The target, a DUF2716 domain-containing protein from Rhodococcus (possibly just one domain of it): MTEPTPSITFDLRAPTDVAGAWSSRFDAVNAEALRCFVTEFADDPIFVVLDWQHTCSRLDAAVHASTPDTEWRVPVYPNGDYYIFLRDDLSEGTFGHPWEQSLCVFGERLLASLGRTLATWLPVTRIDGRRPEDT

The starting minibinder, 67 residues long: MSPAARRRKARARPILAFVRSAAEDERRKGPLSDREARSIVNFFGRMLQALIEGNDDFEGVSRAIEQ

Backbone model:
């Protein structure tokens, strides 16, 4: 099946022996996504946030980043449902898959920023919707 | 349809295909029922269509679907 291209889907279930690693990975992924949203789209850091079965909204990433201790209403890291973050022109975004426990990053700007960082933290499940050579 | 909307429509196609593939995989594996899988595809399809059309009341569209 086709994923948006260019894209990389990262494995959020990567092995770890630290009991708190999940919560710090959750925080780290959300923080890096927010940083990239603000820096890559500084002129208009707005994302559409799609949350299955709930009211969808727009996120002003610069406002979120500038507000201390602001909790995510819908996180980039999937924690219970399908979450999709999109630019209004649909060129860039993320797709959080709660059952696969994966995060797809797509679009050239997000791949060069968020995708580059995540590639140093997490294994890759798919590139452009295709599994790497099966081992 | 405007050139911008045509671009959004073309970009929406692989996003919706991804949603369909994900929902079908989870339906086959058992966490999702047939009804839930259809609901996922319908919900995201309608939201993507609203984005293609440039609907300013994007939140209102999502609330209407919930009802």
């Amino acid at each position: 099946m086709t994923e948006p291209t260019p894209s990389i889907t990262f494995d959020l279930r990567a092995p770890t022996d630290v009991a708190g690693a999940w919560s710090s990975r959750f925080d780290a992924v959300n923080a890096e996504a927010l940083r990239c949203f603000v820096t890559e789209f500084a002129d208009d850091p707005i994302f559409v946030v799609l949350d299955w079965q709930h009211t969808c909204s727009r996120l002003d990433a610069a406002v979120h980043a500038s507000t201390p201790d602001t909790e995510w209403r819908v996180p980039v890291y999937p924690n219970g449902d399908y979450y999709i973050f999109l630019r209004d022109d649909l060129s860039e975004g993320t797709f959080g898959h709660p059952w696969e426990q994966s995060l797809c990053v797509f679009g050239e700007r997000l791949l060069a920023s968020l995708g580059r960082t995540l590639a140093t933290w997490l294994p890759v499940t798919r590139i452009d919707g295709r599994r790497p050579e099966d081992t | 349809m405007s050139p911008a909307a045509r671009r959004r429509k073309a970009r929406a196609r692989p996003i919706l295909a991804f949603v369909r593939s994900a929902a079908e995989d989870e339906r086959r594996k058992g966490p999702l029922s047939d009804r839930e899988a259809r609901s996922i595809v319908n919900f995201f399809g309608r939201m993507l269509q609203a984005l293609i059309e440039g609907n300013d009341d994007f939140e209102g569209v999502s609330r209407a679907i919930e009802q």

The binder's three helices meet a patch of target strands and loops. Helix 1 runs from the target's D89 and L90, past F106 and F95, to H97 and W99. Helix 2 covers the target's L50, W52, Y82 and I84, and helix 3 follows the target segment from Q53 to S57.

All structures here are computed, and every binding outcome comes from a prediction about the interface, with nothing measured. Each variant is made from, and compared with, the best design so far, called the incumbent.

## Variant 1: F58Q

The binder's F58, in helix 3, rests against the target's V48, L50, C56 and S57. Is predicted binding tighter, looser or the same with F58Q?

Result: Looser, by prediction. Glutamine makes no lasting contact, and the binder's S62 also loses its hold. A flexible polar side chain probably cannot replace a ring on this largely nonpolar patch. The start remains the incumbent.

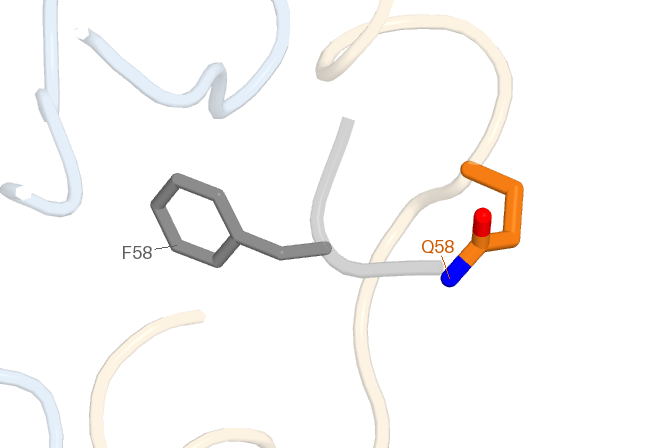
F58Q, with the old binder laid onto the new pose, the old side chain gray and the new orange; target residues, blue in close-ups, are too distant to appear here. The close-ups each come from a single predicted structure, whose polar contacts are dashed; a bond that most other predictions lack is treated as absent in the text.

## Variant 2: E66L

Near the end of helix 3, E66 touches the target's Q53 and H54 and hydrogen-bonds to the backbone of H54 and T55. What is the expected effect of E66L?

Result: Binding is predicted to improve. Leucine keeps the packing without those hydrogen bonds, while the binder's D56 and E59 gain backbone hydrogen bonds to the target's R58 and C56, respectively. Helix 3 may be seated better as a whole. E66L is carried forward.

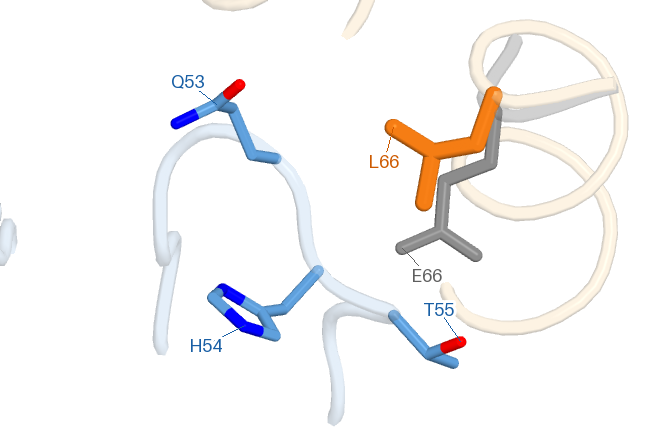
E66L beside the target's Q53, H54 and T55.

## Variant 3: R11H and I15M

In helix 1, R11 forms a salt bridge with the target's D89, bonds to its backbone and touches L90 and S91. The binder's I15 meets the target's P4 and F106. Would R11H with I15M hurt the grip?

Result: Yes, predicted binding weakens, and the incumbent stays. Histidine loses both links to the target's D89, while methionine reaches I84, L86 and F106. The lost charge pair is a plausible cause, though neither replacement is tested alone.

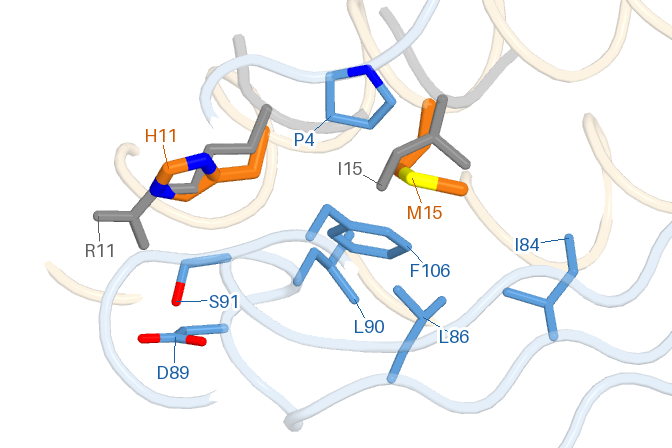
R11H and I15M among target residues including I84, L86, D89, L90 and F106.

## Variant 4: A12I and I40N

A12 in helix 1 only grazes the target's L90, while I40 in helix 2 lies against the target's W52 and Y82. Would A12I with I40N strengthen binding?

Result: No, the modelled grip is far weaker, and neither is kept. The new isoleucine packs against the target's L90, and asparagine still meets both rings. Burying a polar amide against them is the likelier cost.

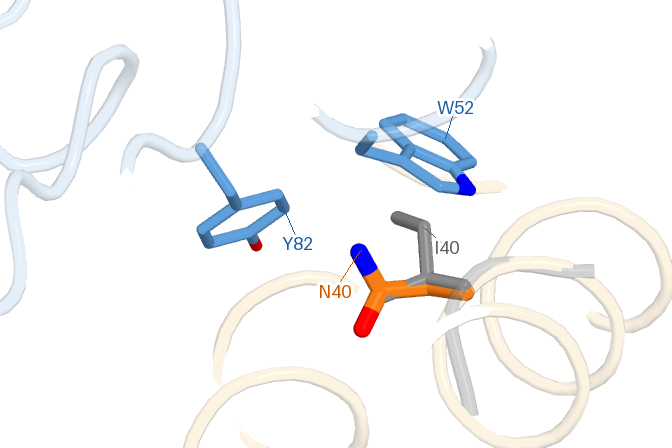
I40N with the target's W52 and Y82.

## Variant 5: F44N and F58Q

F44 in helix 2 sits among the target's L50, W52, Y82 and I84. The incumbent's F58 touches the target's V48, C56 and R58. Does combining F44N and F58Q improve binding?

Result: No, the variant is predicted to bind far worse and is dropped. Asparagine retains only a hydrogen bond to the target's W52 backbone, glutamine finds no stable partner, and the binder shifts position. Losing both rings probably removes two hydrophobic anchors.

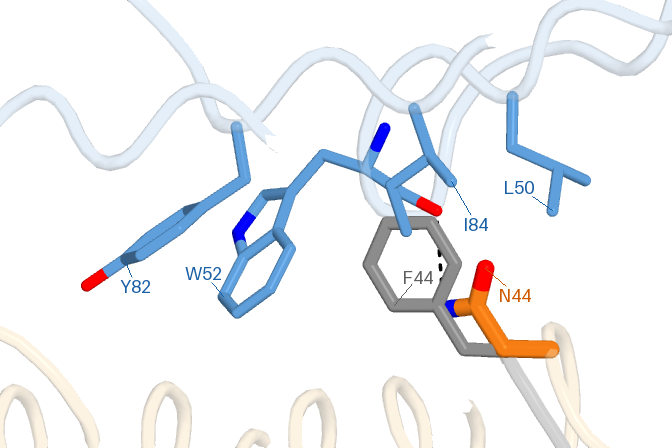
F44N with the target's L50, W52, Y82 and I84.

## Variant 6: A22Y and E26N

In helix 1, A22 touches the target's Y82, and E26 the target's H97 and W99. Do A22Y and E26N leave binding tighter, looser or unchanged?

Result: Much looser in the prediction, so the incumbent stands. Tyrosine meets the target's M1, F95 and H97 and hydrogen-bonds to E3 and R126. Asparagine bonds to the target's H97 but leaves W99. Contacts earlier in helix 1 disappear, suggesting that the added bulk may disturb its fit.

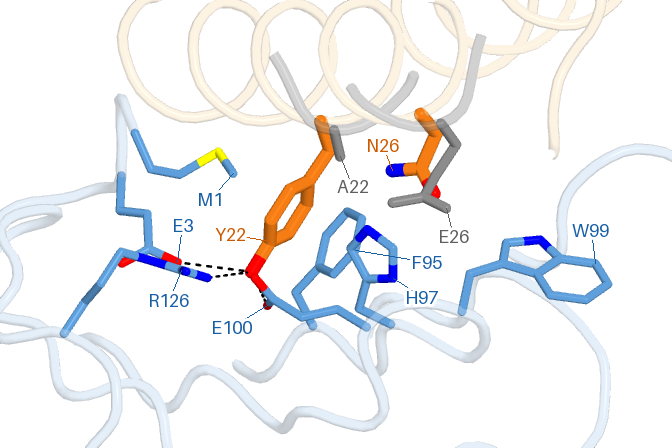
A22Y and E26N with target residues including M1, E3, F95, H97, W99 and R126.

## Variant 7: R11V and F44A

The binder's R11 pairs with the target's D89, and F44 spans the target's L50, W52, Y82 and I84. How should R11V with F44A compare with the incumbent?

Result: Binding is expected to be greatly impaired, and the pair is discarded. Valine touches only the target's L90, and alanine only W52. The missing salt bridge and reduced nonpolar packing could both contribute.

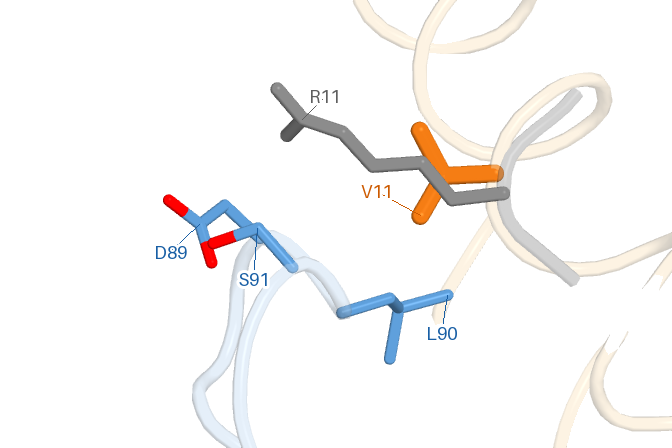
R11V with the target's D89, L90 and S91.

## Variant 8: R8V and F18V

In helix 1, R8 lies against the target's D89 and L90, and F18 against the target's M1, E3, P4, F95 and C104. Would R8V with F18V harm binding?

Result: Yes, computed binding falls sharply, and neither is kept. V8 has the same partners as arginine, but V18 no longer reaches the target's P4 or C104. Valine may be too short there, and its branching also tends to suit helices poorly.

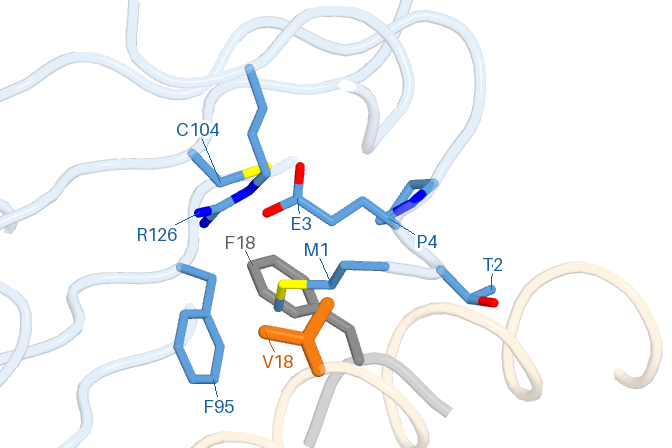
F18V with target residues including M1, E3, P4, F95 and C104.

## Variant 9: F18M and I40L

The binder's F18 contacts the target's N-terminal stretch, F95 and C104, while I40 meets the target's W52 and Y82. Would F18M with I40L strengthen the grip?

Result: Yes, predicted binding is stronger. Methionine keeps the target's E3, P4, F95 and C104, and leucine keeps both rings. The binder's L32 moves from the target's W99 to W52. These nonpolar, helix-friendly residues may fit better, though the credit cannot be divided. Both are carried forward.

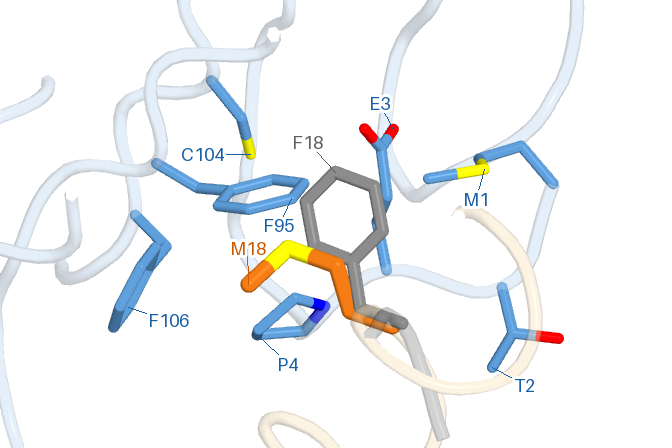
F18M with target residues including E3, P4, F95 and C104.

## Variant 10: I15Y and R63S

I15 in helix 1 now touches the target's L90 and F106, while R63 in helix 3 merely brushes the target's T55. Do I15Y and R63S make for better binding?

Result: No, predicted binding is far worse, and the incumbent holds. Tyrosine adds the target's P4 and L86 and a hydrogen bond to the L90 backbone, while serine stays peripheral. The binder's R8, R11 and M18 all lose some packing, so the ring may crowd helix 1.

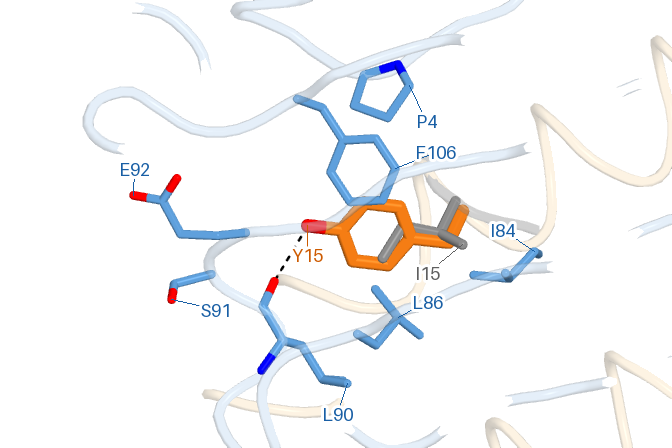
I15Y with target residues including P4, L86, L90 and F106.

## Variant 11: E26N and F43K

E26 in helix 1 meets the target's H97 and W99, and F43 in helix 2 covers the target's D51, W52 and C56. What is the verdict on E26N with F43K: tighter, looser or the same?

Result: Looser, as modelled, so neither is kept. Asparagine turns to bond with the target's Y82. Lysine still touches the target's W52 and bonds to the backbone of D51, W52 and H54. These polar links probably fail to repay the lost packing.

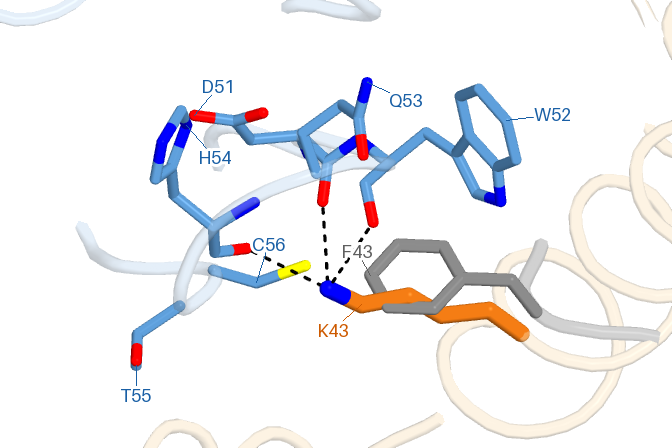
F43K beside the target segment from D51 to C56.

## Variant 12: L40Y and F58S

The binder's L40 rests on the target's W52 and Y82, and F58 on the target's V48, C56 and R58. What outcome is expected from L40Y with F58S?

Result: Binding is predicted to suffer badly, and the incumbent remains. Tyrosine keeps leucine's partners, but serine has no persistent contact. This echoes F58Q and points to the missing ring, although extra bulk at position 40 may also cost something.

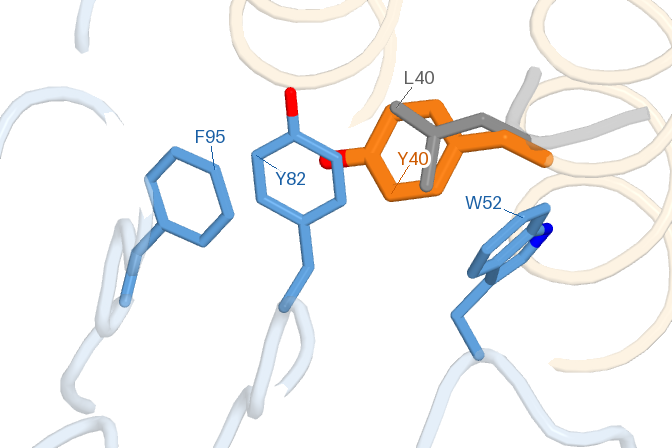
L40Y with the target's W52, Y82 and F95.

## Variant 13: F58W and S62N

In helix 3, F58 meets the target's V48, C56 and R58, while S62 touches the target's T55 and C56 and bonds to the latter's backbone. Would F58W with S62N hurt the grip?

Result: No, predicted binding holds about steady, and the incumbent stays. Both replacements preserve those contacts, suggesting that position 58 has room for a larger ring.

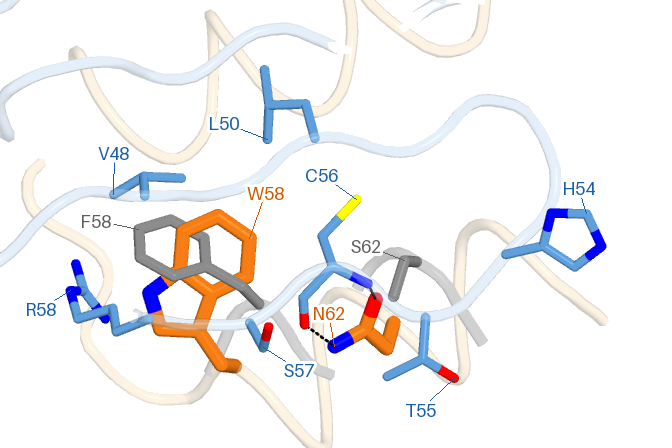
F58W and S62N with target residues including V48, T55, C56 and R58.

## Variant 14: S62F

The binder's S62 sits against the target's T55 and C56, hydrogen-bonded to the C56 backbone. Would S62F strengthen binding?

Result: No, computed binding stays roughly level, so serine is retained. Phenylalanine gives up the hydrogen bond and lies against the target's Q53, H54 and T55. The new packing may offset that loss.

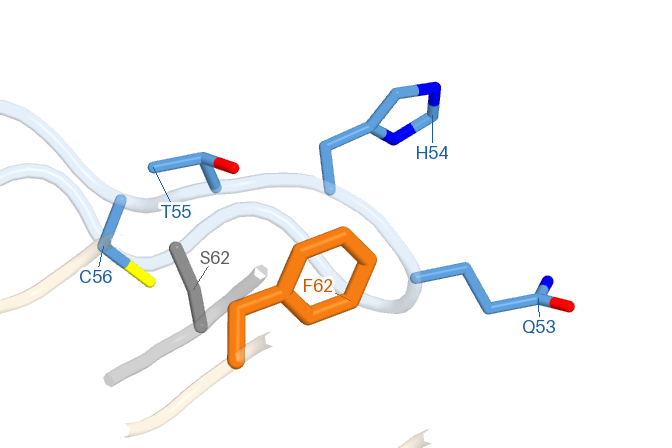
S62F with the target's Q53, H54, T55 and C56.

## Variant 15: R8N and M18F

In helix 1, R8 touches the target's D89 and L90, and M18 the target's E3, P4, F95 and C104. Does R8N with M18F improve binding?

Result: No, predicted binding drops steeply, and the pair is set aside. Asparagine loses the target's L90, while phenylalanine keeps methionine's partners and adds M1. These contacts hardly explain so large a fall. Removing a positive charge near the target's D89 may matter, as may undoing F18M.

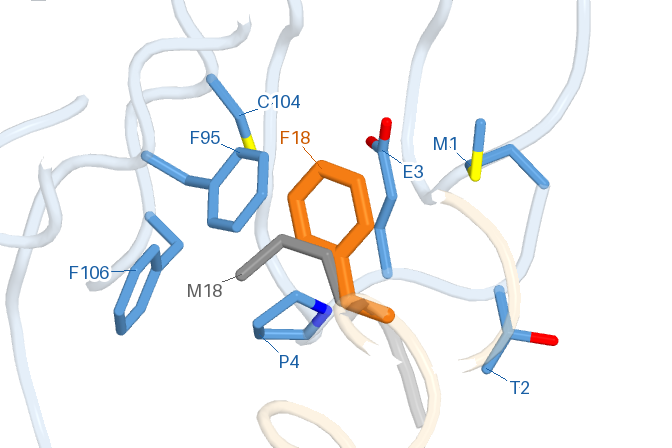
M18F with target residues including M1, E3, P4, F95 and C104.

## Variant 16: P31T and F58Y

P31, in the loop after helix 1, touches the target's W99, and F58 covers the target's V48, C56 and R58. Is binding tighter, looser or the same with P31T and F58Y?

Result: Tighter, according to the prediction. Tyrosine keeps phenylalanine's partners, threonine only skims the target's W99, and the binder's I15 gains the target's L86. The contacts offer no clear explanation, and neither replacement is isolated. Both are carried forward.

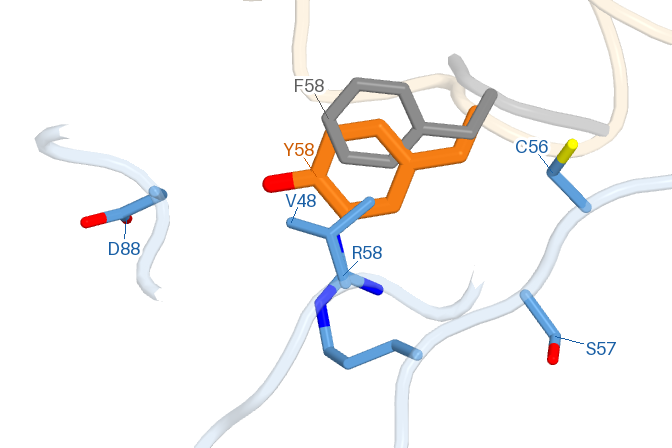
F58Y with the target's V48, C56, S57, R58 and D88.

## Variant 17: E59L

E59 in helix 3 touches the target's T55 and shares a backbone-to-backbone hydrogen bond with the target's C56. How is E59L expected to fare?

Result: Predicted binding is impaired, so glutamate stays. Leucine trades those contacts for the target's V48, and the binder's Y58 loses the target's C56 and R58. Settling on a nonpolar partner may pull helix 3 out of line.

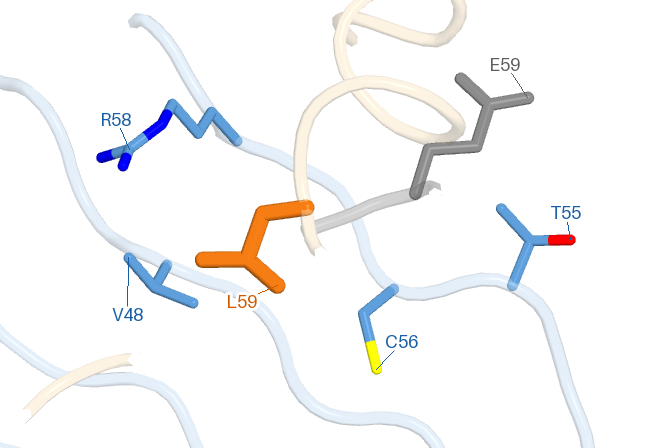
E59L with the target's V48, T55, C56 and R58.

## Variant 18: L32P

L32, in the loop before helix 2, leans on the target's W52. Would L32P weaken the grip?

Result: Yes, modelled binding weakens, and leucine stays. Proline makes no consistent contact, and the binder's S39 loses its hydrogen bond to the target's W52. Proline's short reach and restricted backbone may both contribute.

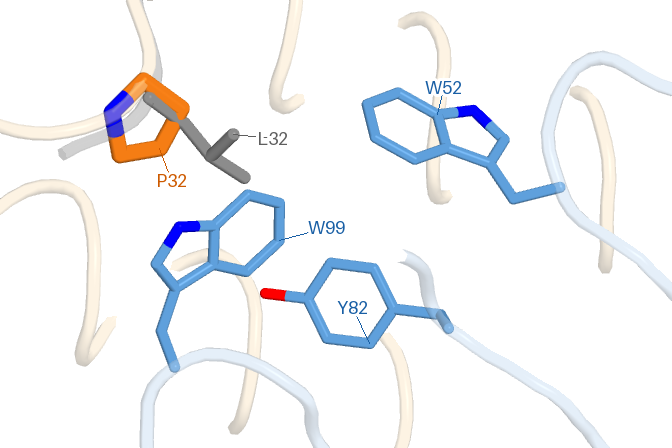
L32P with the target's W52, Y82 and W99.

## The overall best and its lessons

The best design is variant 16, which carries F18M, P31T, I40L, F58Y and E66L and is predicted to bind far better than the start.

Its sequence: MSPAARRRKARARPILAMVRSAAEDERRKGTLSDREARSLVNFFGRMLQALIEGNDDYEGVSRAILQ

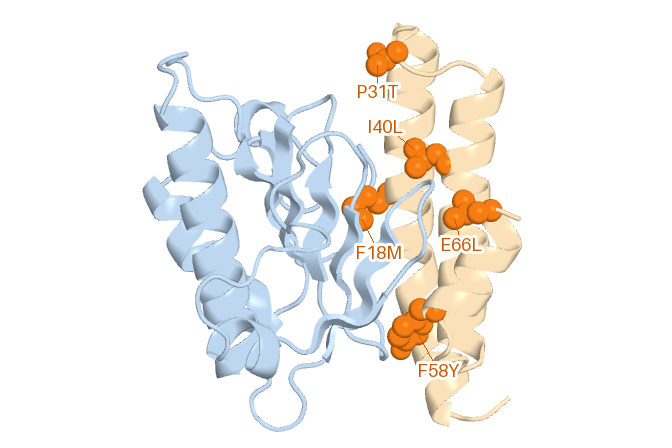
The final complex, with the target pale blue, the binder pale orange and side chains that differ from the start as orange spheres.

The predictions favor an aromatic ring at binder position 58, against the target's V48 and C56. Phenylalanine, tyrosine and tryptophan all hold that contact, whereas glutamine and serine let go. Single replacements also favor leucine over glutamate at 66, glutamate over leucine at 59, and leucine over proline at 32. Position 62 tolerates quite different side chains.

The remaining preferences come from paired replacements and are less certain. In helix 2, the predictions favor phenylalanines at 43 and 44 and an aliphatic residue such as leucine at 40, gathered around the target's W52. In helix 1, they favor arginines at 8 and 11 near the target's D89, isoleucine at 15, a long nonpolar side chain such as methionine at 18, alanine at 22 and glutamate at 26. They disfavor shrinking the nonpolar anchors, making them polar, or placing bulky rings at 15, 22 or 40, even where a replacement brings new hydrogen bonds.